Biochemist: The target is the secretion system C-terminal sorting domain-containing protein from Rufibacter sp. DG15C: MKHFILLVVVCLSFYQLPAQVRKTAPLPTDLKADAKTEAEPLTVSVFPNPTNGVINISLEGFEGKKTDLRIMNVIGNIVYREVVYDPSNHFVKSVDLNKLAKGLYYVKLDAEEYSEVRKVILR

The starting antibody Fv, numbered sequentially along each chain, is: VH: EVQLVESGGGLVQPGGSLRLSCAASGFTVKYSHMHWVRQAPGKGLEWVAYIHPVISFTYYADSVKGRFTISADTSKNTAYLQMNSLRAEDTAVYYCARGNDDEEDPGDQIAYWGQGTLVTVSS VL: DIQMTQSPSSLSASVGDRVTITCRASQSIGNSLAWYQQKPGKAPKLLIYSASTLQSGVPSRFSGSRSGTDFTLTISSLQPEDFATYYCQQVYRLPFTFGQGTKVEIK

Modelled complex:
Amino acid sequence: MKHFILLVVVCLSFYQLPAQVRKTAPLPTDLKADAKTEAEPLTVSVFPNPTNGVINISLEGFEGKKTDLRIMNVIGNIVYREVVYDPSNHFVKSVDLNKLAKGLYYVKLDAEEYSEVRKVILR
Amino acid sequence: EVQLVESGGGLVQPGGSLRLSCAASGFTVKYSHMHWVRQAPGKGLEWVAYIHPVISFTYYADSVKGRFTISADTSKNTAYLQMNSLRAEDTAVYYCARGNDDEEDPGDQIAYWGQGTLVTVSS
Amino acid sequence: DIQMTQSPSSLSASVGDRVTITCRASQSIGNSLAWYQQKPGKAPKLLIYSASTLQSGVPSRFSGSRSGTDFTLTISSLQPEDFATYYCQQVYRLPFTFGQGTKVEIK
């Protein structure tokens, strides 16, 4: 009980992976100064596509943005959902689709005002 | 045979509204990628809006965001474009289009186009 | 947004000529590029998808290729029915932007 609660609190405090990367990102001023080259766009990559079973969903620039990730089949049923409350600036999620029927799926991302959908082909 | 028939175009004053309809046959709008694409007289193609009804996803070009609403009535197999706060630069032929559901290609190229309906916004 | 820079804006050619039209994406889009032909008063017609795959019913004189973010539509021997305006479109991520178009005219 105490250990489980402490583990949950620690995970929430430091994200799911190297928390020092997320909290130590000197992203604020220095990256903004460099990004007179312009604001870094929010980037979503889904790979491999087509896939034989596992996809990687890569989020760039989503640090601090609560992100709702859904994978849906062609009739709109959600086959995978994860809410990432505090993604790192270079967040990657691997999703195993091997037990799903072959065919077309949709990866839908919602983060604050950002929304995107990608077609993914499972072979 | 896939068909898309647009209607509802016409002459409207700036600040006015129109609703375009796209009656579809030969496929089911509910499960399809639907687009609106416009072309100002003598100009190139401009992508306008996207809907996928069953995944509850819509997306708009910045030039129309907040003024145009894409929707579908799946019981009538019909897509719509509600255009509000119309401006002179919205004058164009508006095409309804169906995106691709090919299981081998994740791209959303447009193989099926309607005939287009003309919207003229003139003071 | 992904910018599509198409060139030339117009060209004049004779029947039998080899015609090349280029399109450059402002960022990587993989092979998610389509080419369209449009004749006056008509809806666009899909020619090429996935950068190089010929749409069913399109003559084999049309071909597409990719080098990085540069895409090329080639007509190997121009025919009278090929005088039209051609557009590229990236179909990688929304908004699905078009190039500015290339008008192919008779010389």
């Amino acid at each position: 009980m105490k250990h489980f609660i402490l583990l949950v609190v620690v995970c929430l405090s430091f994200y799911q992976l190297p928390a020092q990367v997320r909290k130590t990102a000197p992203l604020p001023t220095d990256l903004k100064a460099d990004a007179k080259t312009e604001a870094e766009p929010l980037t979503v990559s889904v790979f491999p596509n087509p896939t034989n079973g596992v996809i990687n969903i890569s989020l760039e620039g989503f640090e601090g943005k609560k992100t709702d990730l859904r994978i849906m089949n062609v009739i709109g049923n959600i086959v995978y959902r994860e809410v990432v409350y505090d993604p790192s600036n270079h967040f990657v999620k691997s999703v195993d689709l091997n037990k799903l029927a072959k065919g077309l799926y949709y990866v839908k991302l919602d983060a604050e005002e950002y929304s995107e959908v990608r077609k993914v082909i499972l072979r | 045979e896939v068909q898309l028939v647009e209607s509802g175009g016409g002459l409207v004053q700036p600040g006015g509204s129109l609703r375009l309809s796209c009656a579809a046959s030969g496929f089911t709008v509910k499960y399809s990628h639907m687009h609106w694409v416009r072309q100002a007289p003598g100009k190139g193609l401009e992508w306008v809006a996207y809907i996928h009804p069953v995944i509850s996803f819509t997306y708009y070009a910045d030039s129309v965001k907040g003024r145009f609403t894409i929707s579908a009535d799946t019981s009538k197999n019909t897509a719509y474009l509600q255009m509000n706060s119309l401006r002179a630069e919205d004058t164009a032929v508006y095409y309804c289009a169906r995106g691709n559901d090919d299981e081998e290609d994740p791209g959303d190229q447009i193989a099926y186009w309607g005939q287009g309906t003309l919207v003229t916004v003139s003071s | 947004d992904i910018q599509m820079t198409q060139s030339p804006s117009s060209l004049s050619a004779s029947v039998g000529d080899r015609v090349t039209i280029t399109c450059r994406a402002s960022q990587s889009i993989g092979n998610s590029l389509a080419w369209y032909q449009q004749k006056p008063g008509k809806a666009p017609k899909l020619l090429i998808y996935s950068a190089s795959t010929l749409q069913s019913g399109v003559p084999s004189r049309f071909s597409g290729s990719r080098s990085g973010t540069d895409f090329t539509l080639t007509i190997s021997s121009l025919q009278p029915e090929d005088f039209a305006t051609y557009y590229c479109q990236q179909v990688y991520r929304l908004p699905f932007t078009f190039g500015q178009g290339t008008k192919v005219e008779i010389k």

Structural biologist: All structures and binding effects here are computed, with no experiment behind them.

Biochemist: Is binding impaired by H:E103P?

Structural biologist: No, it's predicted to be preserved, and the parent sequence stays. H: and L: mark the heavy and light chains, and unprefixed residues are the target's. In CDR-H3, the glutamate only grazes I121. Proline brushes both L104 and I121 and the antibody shifts, but neither side chain has much of a hold.

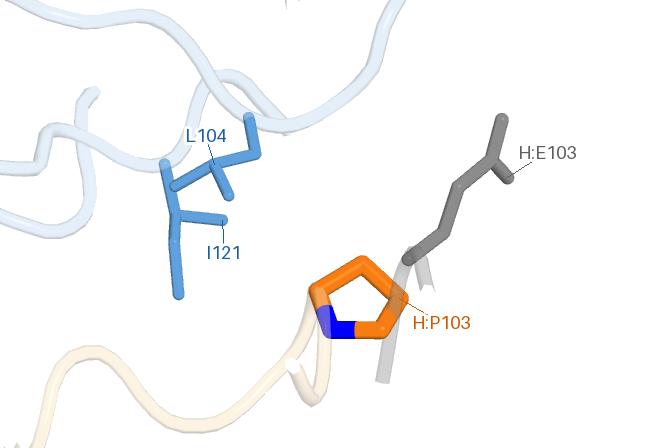
H:E103P near L104 and I121, with the old side chain gray, the new one orange and target residues blue. Each close-up shows one of several predicted models, with close polar atoms joined by dashes; only those that persist from model to model count as bonds in the text.

Biochemist: Tell me what H:F57L does to affinity.

Structural biologist: It lowers predicted affinity sharply. This CDR-H2 phenylalanine lies against the strand residues K108, S115, E116 and V117. With leucine, no reliable complex emerges. Leucine is still hydrophobic, so I suspect it lacks the broad, flat face needed to cover that patch.

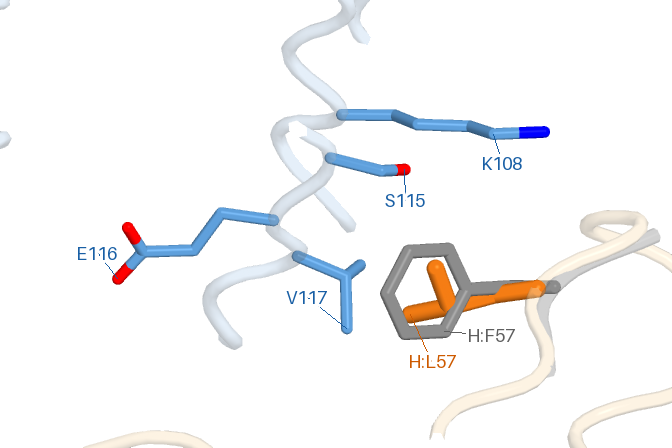
H:F57L laid onto the earlier design's pose, with K108, S115, E116 and V117.

Biochemist: How should H:S56T + H:D108K rank against the parent sequence?

Structural biologist: Far below it in predicted binding, with no dependable placement on the target. In the parent, H:S56 hydrogen-bonds through its backbone to K108, and H:D108 in CDR-H3 lightly touches K119. A lysine there could repel K119, while threonine could crowd CDR-H2. This variant can't separate those possibilities.

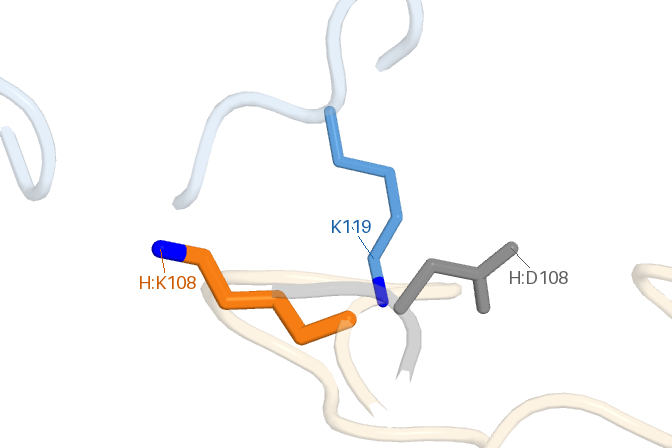
H:D108K laid onto the earlier design's pose, beside K119.

Biochemist: Should I expect L:L94R to leave binding intact, or change it?

Structural biologist: Expect a large change for the better. The CDR-L3 leucine has no lasting contact, whereas arginine forms a salt bridge with E116 and a hydrogen bond to the V117 backbone. Its reach and charge apparently outweigh having the positive R118 nearby. L:R93 gives up its own bridge to E116. Meanwhile H:D101 packs against L104 and pairs with K119, and H:N100 loses its backbone bond to K119. This becomes the parent sequence.

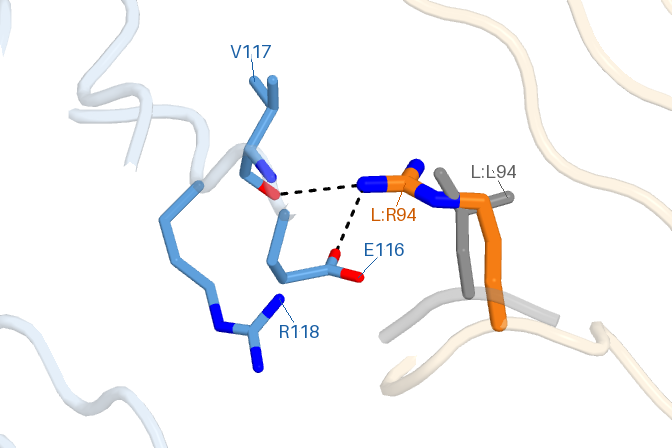
L:L94R with E116, V117 and R118.

Biochemist: Does H:Y31W + H:D108P impair binding?

Structural biologist: Yes, severely in the prediction, which no longer settles on a trustworthy pose. H:Y31 in CDR-H1 normally rests on the loop residue I75, and H:D108 skims K119. Tryptophan may be too bulky, or proline may distort CDR-H3, but I can't assign the damage to either.

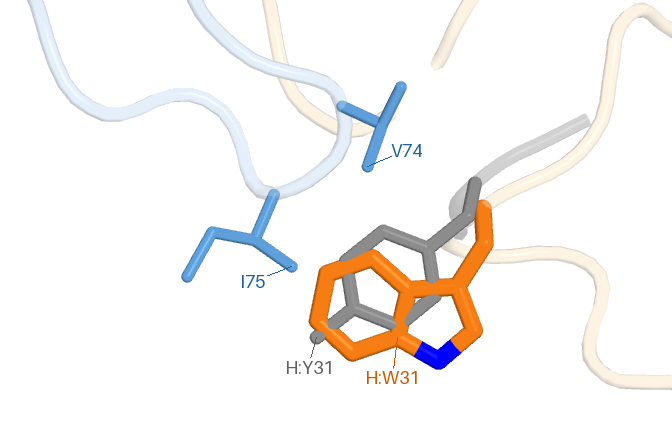
H:Y31W laid onto the earlier design's pose, near V74 and I75.

Biochemist: What does H:D108S alone do to affinity?

Structural biologist: It lowers the computed affinity. Serine actually makes a hydrogen bond to K119, which aspartate only grazed, but H:D101 loses its salt bridge to K119 and its packing with L104. Perhaps a negative charge near that lysine is worth more than a neutral hydrogen bond.

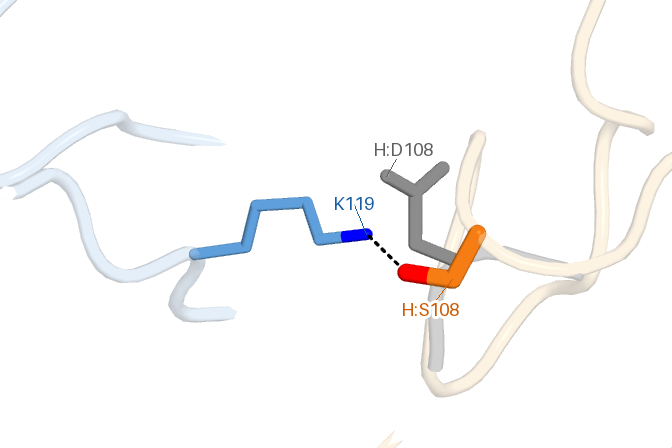
H:D108S beside K119.

Biochemist: Where does L:R94V rank against the parent sequence?

Structural biologist: Below it for predicted binding. Valine is short and uncharged, so the links to E116 and the V117 backbone disappear. The antibody shifts and H:D101 lets go of L104 and K119. New contacts from H:N100 and H:D108 to K119, and from L:Y92 to R118, don't compensate. Like the original leucine, valine finds no steady partner, which supports the case for arginine.

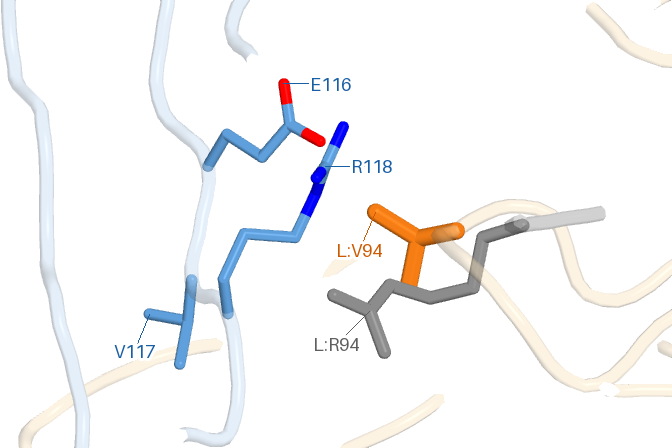
L:R94V with E116, V117 and R118.

Biochemist: Should I expect H:F57I to preserve binding, or alter it?

Structural biologist: Expect it to alter binding for the worse. Isoleucine still lies against S115, E116 and V117, but its neighbours suffer: H:H52 loses its hydrogen bond to Y106, H:I55 leaves V117, and H:D101 leaves L104. Hydrogen bonds do appear from H:Y59 to the S115 backbone and from the H:N100 backbone to K119. My inference is that the ring seats the loop better than a branched side chain does.

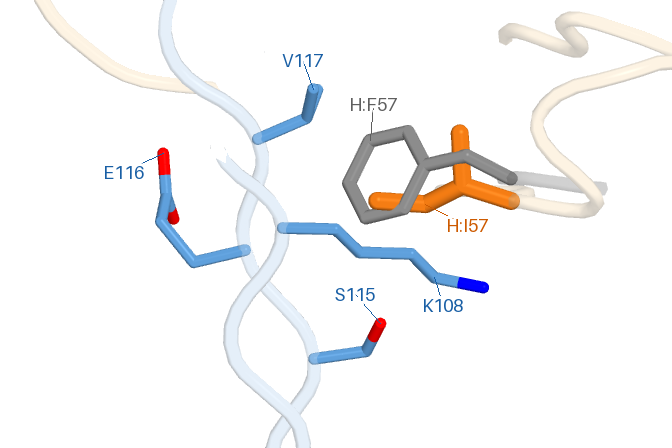
H:F57I with K108, S115, E116 and V117.

Biochemist: Is binding hurt by H:F57T?

Structural biologist: Yes, it's predicted to be badly hurt, and no convincing complex forms. Threonine branches like isoleucine but is smaller and carries a hydroxyl, so it probably offers too little nonpolar surface to replace the ring along S115 to V117.

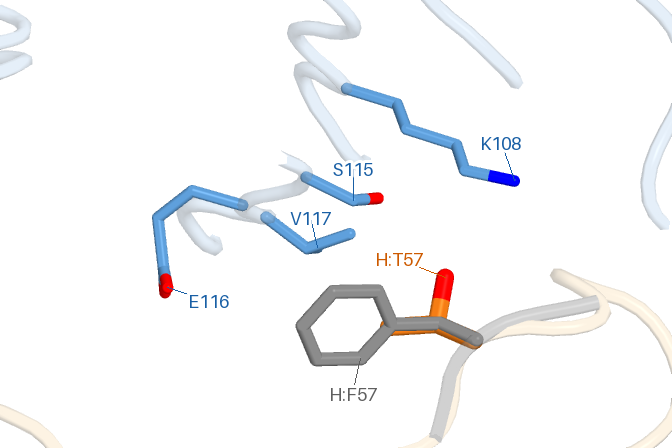
H:F57T laid onto the earlier design's pose, with K108, S115, E116 and V117.

Biochemist: Tell me the effect of H:F57N on affinity.

Structural biologist: Modelled affinity falls steeply, and the antibody's position is again uncertain. An amide might seem suited to serine and glutamate neighbours, but the phenylalanine's contribution is packing. Polar residues also present carbon surfaces, which a short asparagine presumably covers poorly.

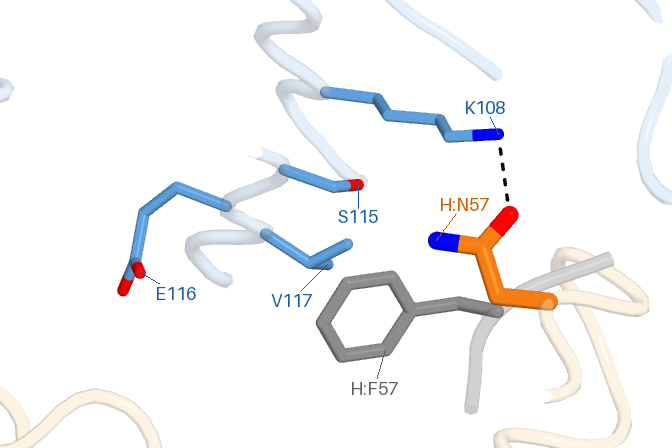
H:F57N with K108, S115, E116 and V117.

Biochemist: How should I rank H:S56E + H:F57D?

Structural biologist: Far below the parent sequence in predicted binding, without a credible pose. Acids replace both the serine whose backbone bonds to K108 and the ring lying on S115 to V117. They might attract K108, but could also repel E116. Losing the ring could be explanation enough, so this says little about H:S56E itself.

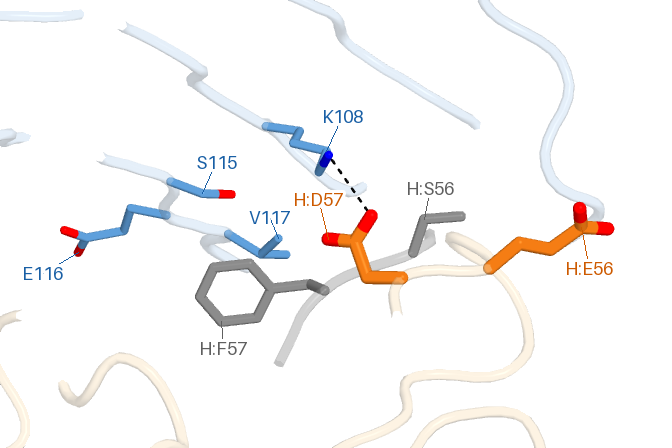
H:S56E + H:F57D with K108, S115, E116 and V117.

Biochemist: With L:R94 now present, should I expect H:E103P to leave binding intact, or change it?

Structural biologist: Expect a change for the better, and this becomes the parent sequence. Where glutamate grazed I121, proline lightly touches the target's G103, L104 and I121. H:N100 regains its backbone bond to K119, while H:D101 loses its contacts with L104 and K119, so those are evidently dispensable here. Proline may steady CDR-H3, though such faint contacts don't explain the gain. The same change was neutral earlier, so its value depends on the surrounding sequence.

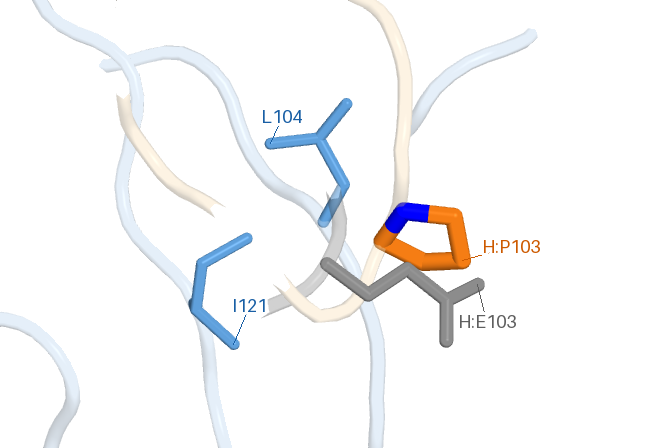
H:E103P near L104 and I121.

Biochemist: Is binding impaired by H:H52L + H:P106S?

Structural biologist: Not at all; it's predicted to improve, and both changes enter the parent sequence. In CDR-H2, leucine keeps histidine's packing against Y106 but gives up the hydrogen bond. In CDR-H3, serine keeps proline's contact with I121, adds packing against K119 and hydrogen-bonds to the loop residue N49. H:V54 loses touch with G76, and the backbone bonds from H:I55 and H:S56 to K108 go. The wider reach of CDR-H3 may offset those losses, but neither change can be credited alone.

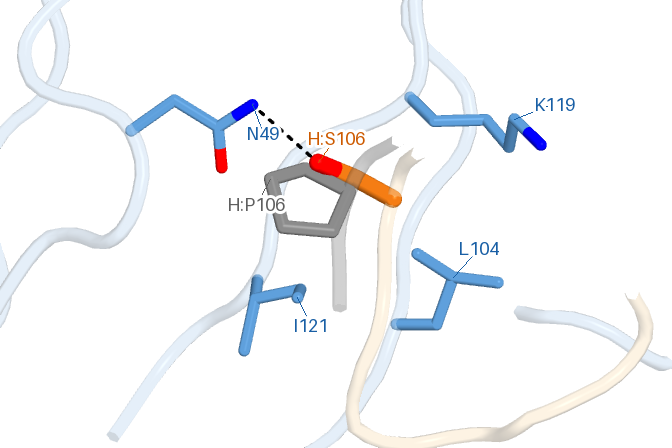
H:P106S with N49, L104, K119 and I121.

Biochemist: What does H:I55L do to affinity?

Structural biologist: It leaves predicted affinity about unchanged, so the parent keeps isoleucine. Both side chains nestle against M72, Y106 and V117, although H:Y59 comes off E116 in the variant. This hydrophobic patch seems tolerant of where the side chain branches.

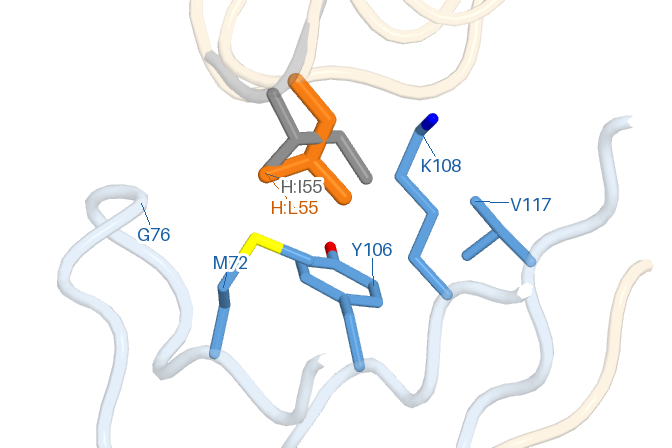
H:I55L with M72, G76, Y106, K108 and V117.

Biochemist: How does H:L52I + H:Y59N rank against the parent sequence?

Structural biologist: Below it in modelled binding. Isoleucine still meets Y106, while asparagine, also in CDR-H2, loses the tyrosine's packing against E116. That loss is a tempting explanation, but the same contact vanished with H:I55L at little cost. A poorer fit of isoleucine could also contribute.

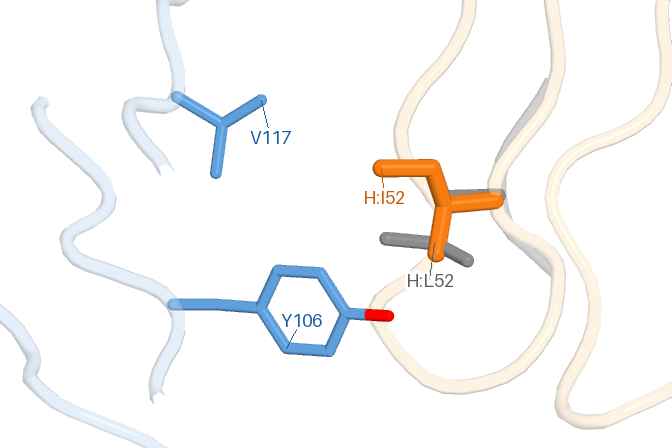
H:L52I with Y106 and V117.

Biochemist: Should I expect H:Q109Y to leave binding as it is, or change it?

Structural biologist: Expect a change for the worse. Neither residue at this CDR-H3 position keeps a contact with the target. Yet H:S106 loses its hydrogen bond to N49 and its packing with I121, and H:H33 comes away from K119. The effect looks indirect, perhaps because the larger ring reshapes the loop.

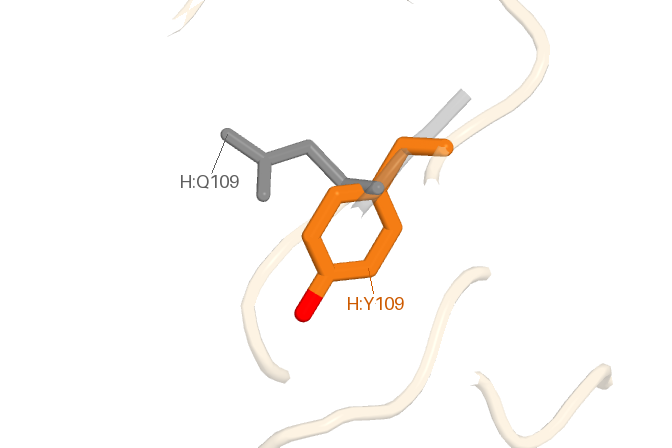
H:Q109Y, with no target residue close enough to be drawn.

Biochemist: Which design is best overall?

Structural biologist: The one carrying L:L94R + H:E103P + H:H52L + H:P106S. Its predicted binding is far better than the starting antibody's, and its interface is modelled with confidence: VH: EVQLVESGGGLVQPGGSLRLSCAASGFTVKYSHMHWVRQAPGKGLEWVAYILPVISFTYYADSVKGRFTISADTSKNTAYLQMNSLRAEDTAVYYCARGNDDPEDSGDQIAYWGQGTLVTVSS VL: DIQMTQSPSSLSASVGDRVTITCRASQSIGNSLAWYQQKPGKAPKLLIYSASTLQSGVPSRFSGSRSGTDFTLTISSLQPEDFATYYCQQVYRRPFTFGQGTKVEIK

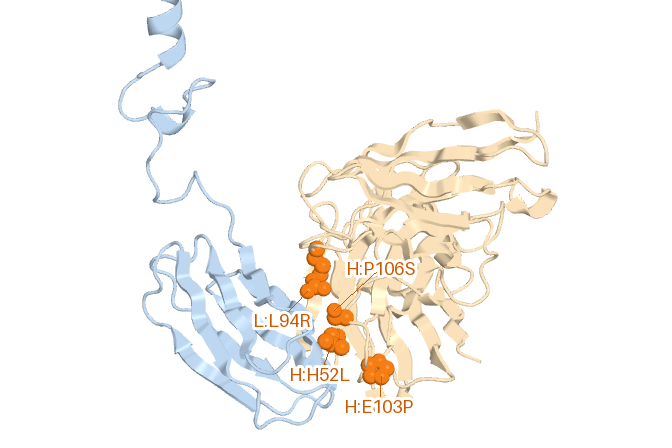
The final complex, with the target pale blue, the binder pale orange and side chains that differ from the start as orange spheres.

Biochemist: What does this target want from a binder?

Structural biologist: The predictions favor hydrophobic cover across its strands, flanked by well-placed charges. H:F57 supplies an aromatic face over K108 and S115 to V117, and no replacement tried matches it. H:55 takes isoleucine or leucine against M72, Y106 and V117. H:L52 and H:H33 meet Y106, the histidine adding a hydrogen bond, while H:Y31 and H:V54 cover I75 and H:Y59 rests on E116.

For charge, they favor a long, positive arginine at L:94, reaching E116 and the V117 backbone, and aspartate at H:108, which forms a salt bridge with K119 in the final model. The H:G107 backbone also holds K119, and L:R93 lies against R118 and bonds to the V44 backbone. Proline at H:103 helps once L:R94 is present, and a small polar serine at H:106 reaches N49, though its benefit is seen only together with H:L52.

They argue against aliphatic or small polar residues at H:57, short hydrophobic ones at L:94, removing the acid at H:108, and a bulky ring at H:109, which can disturb the interface without touching the target.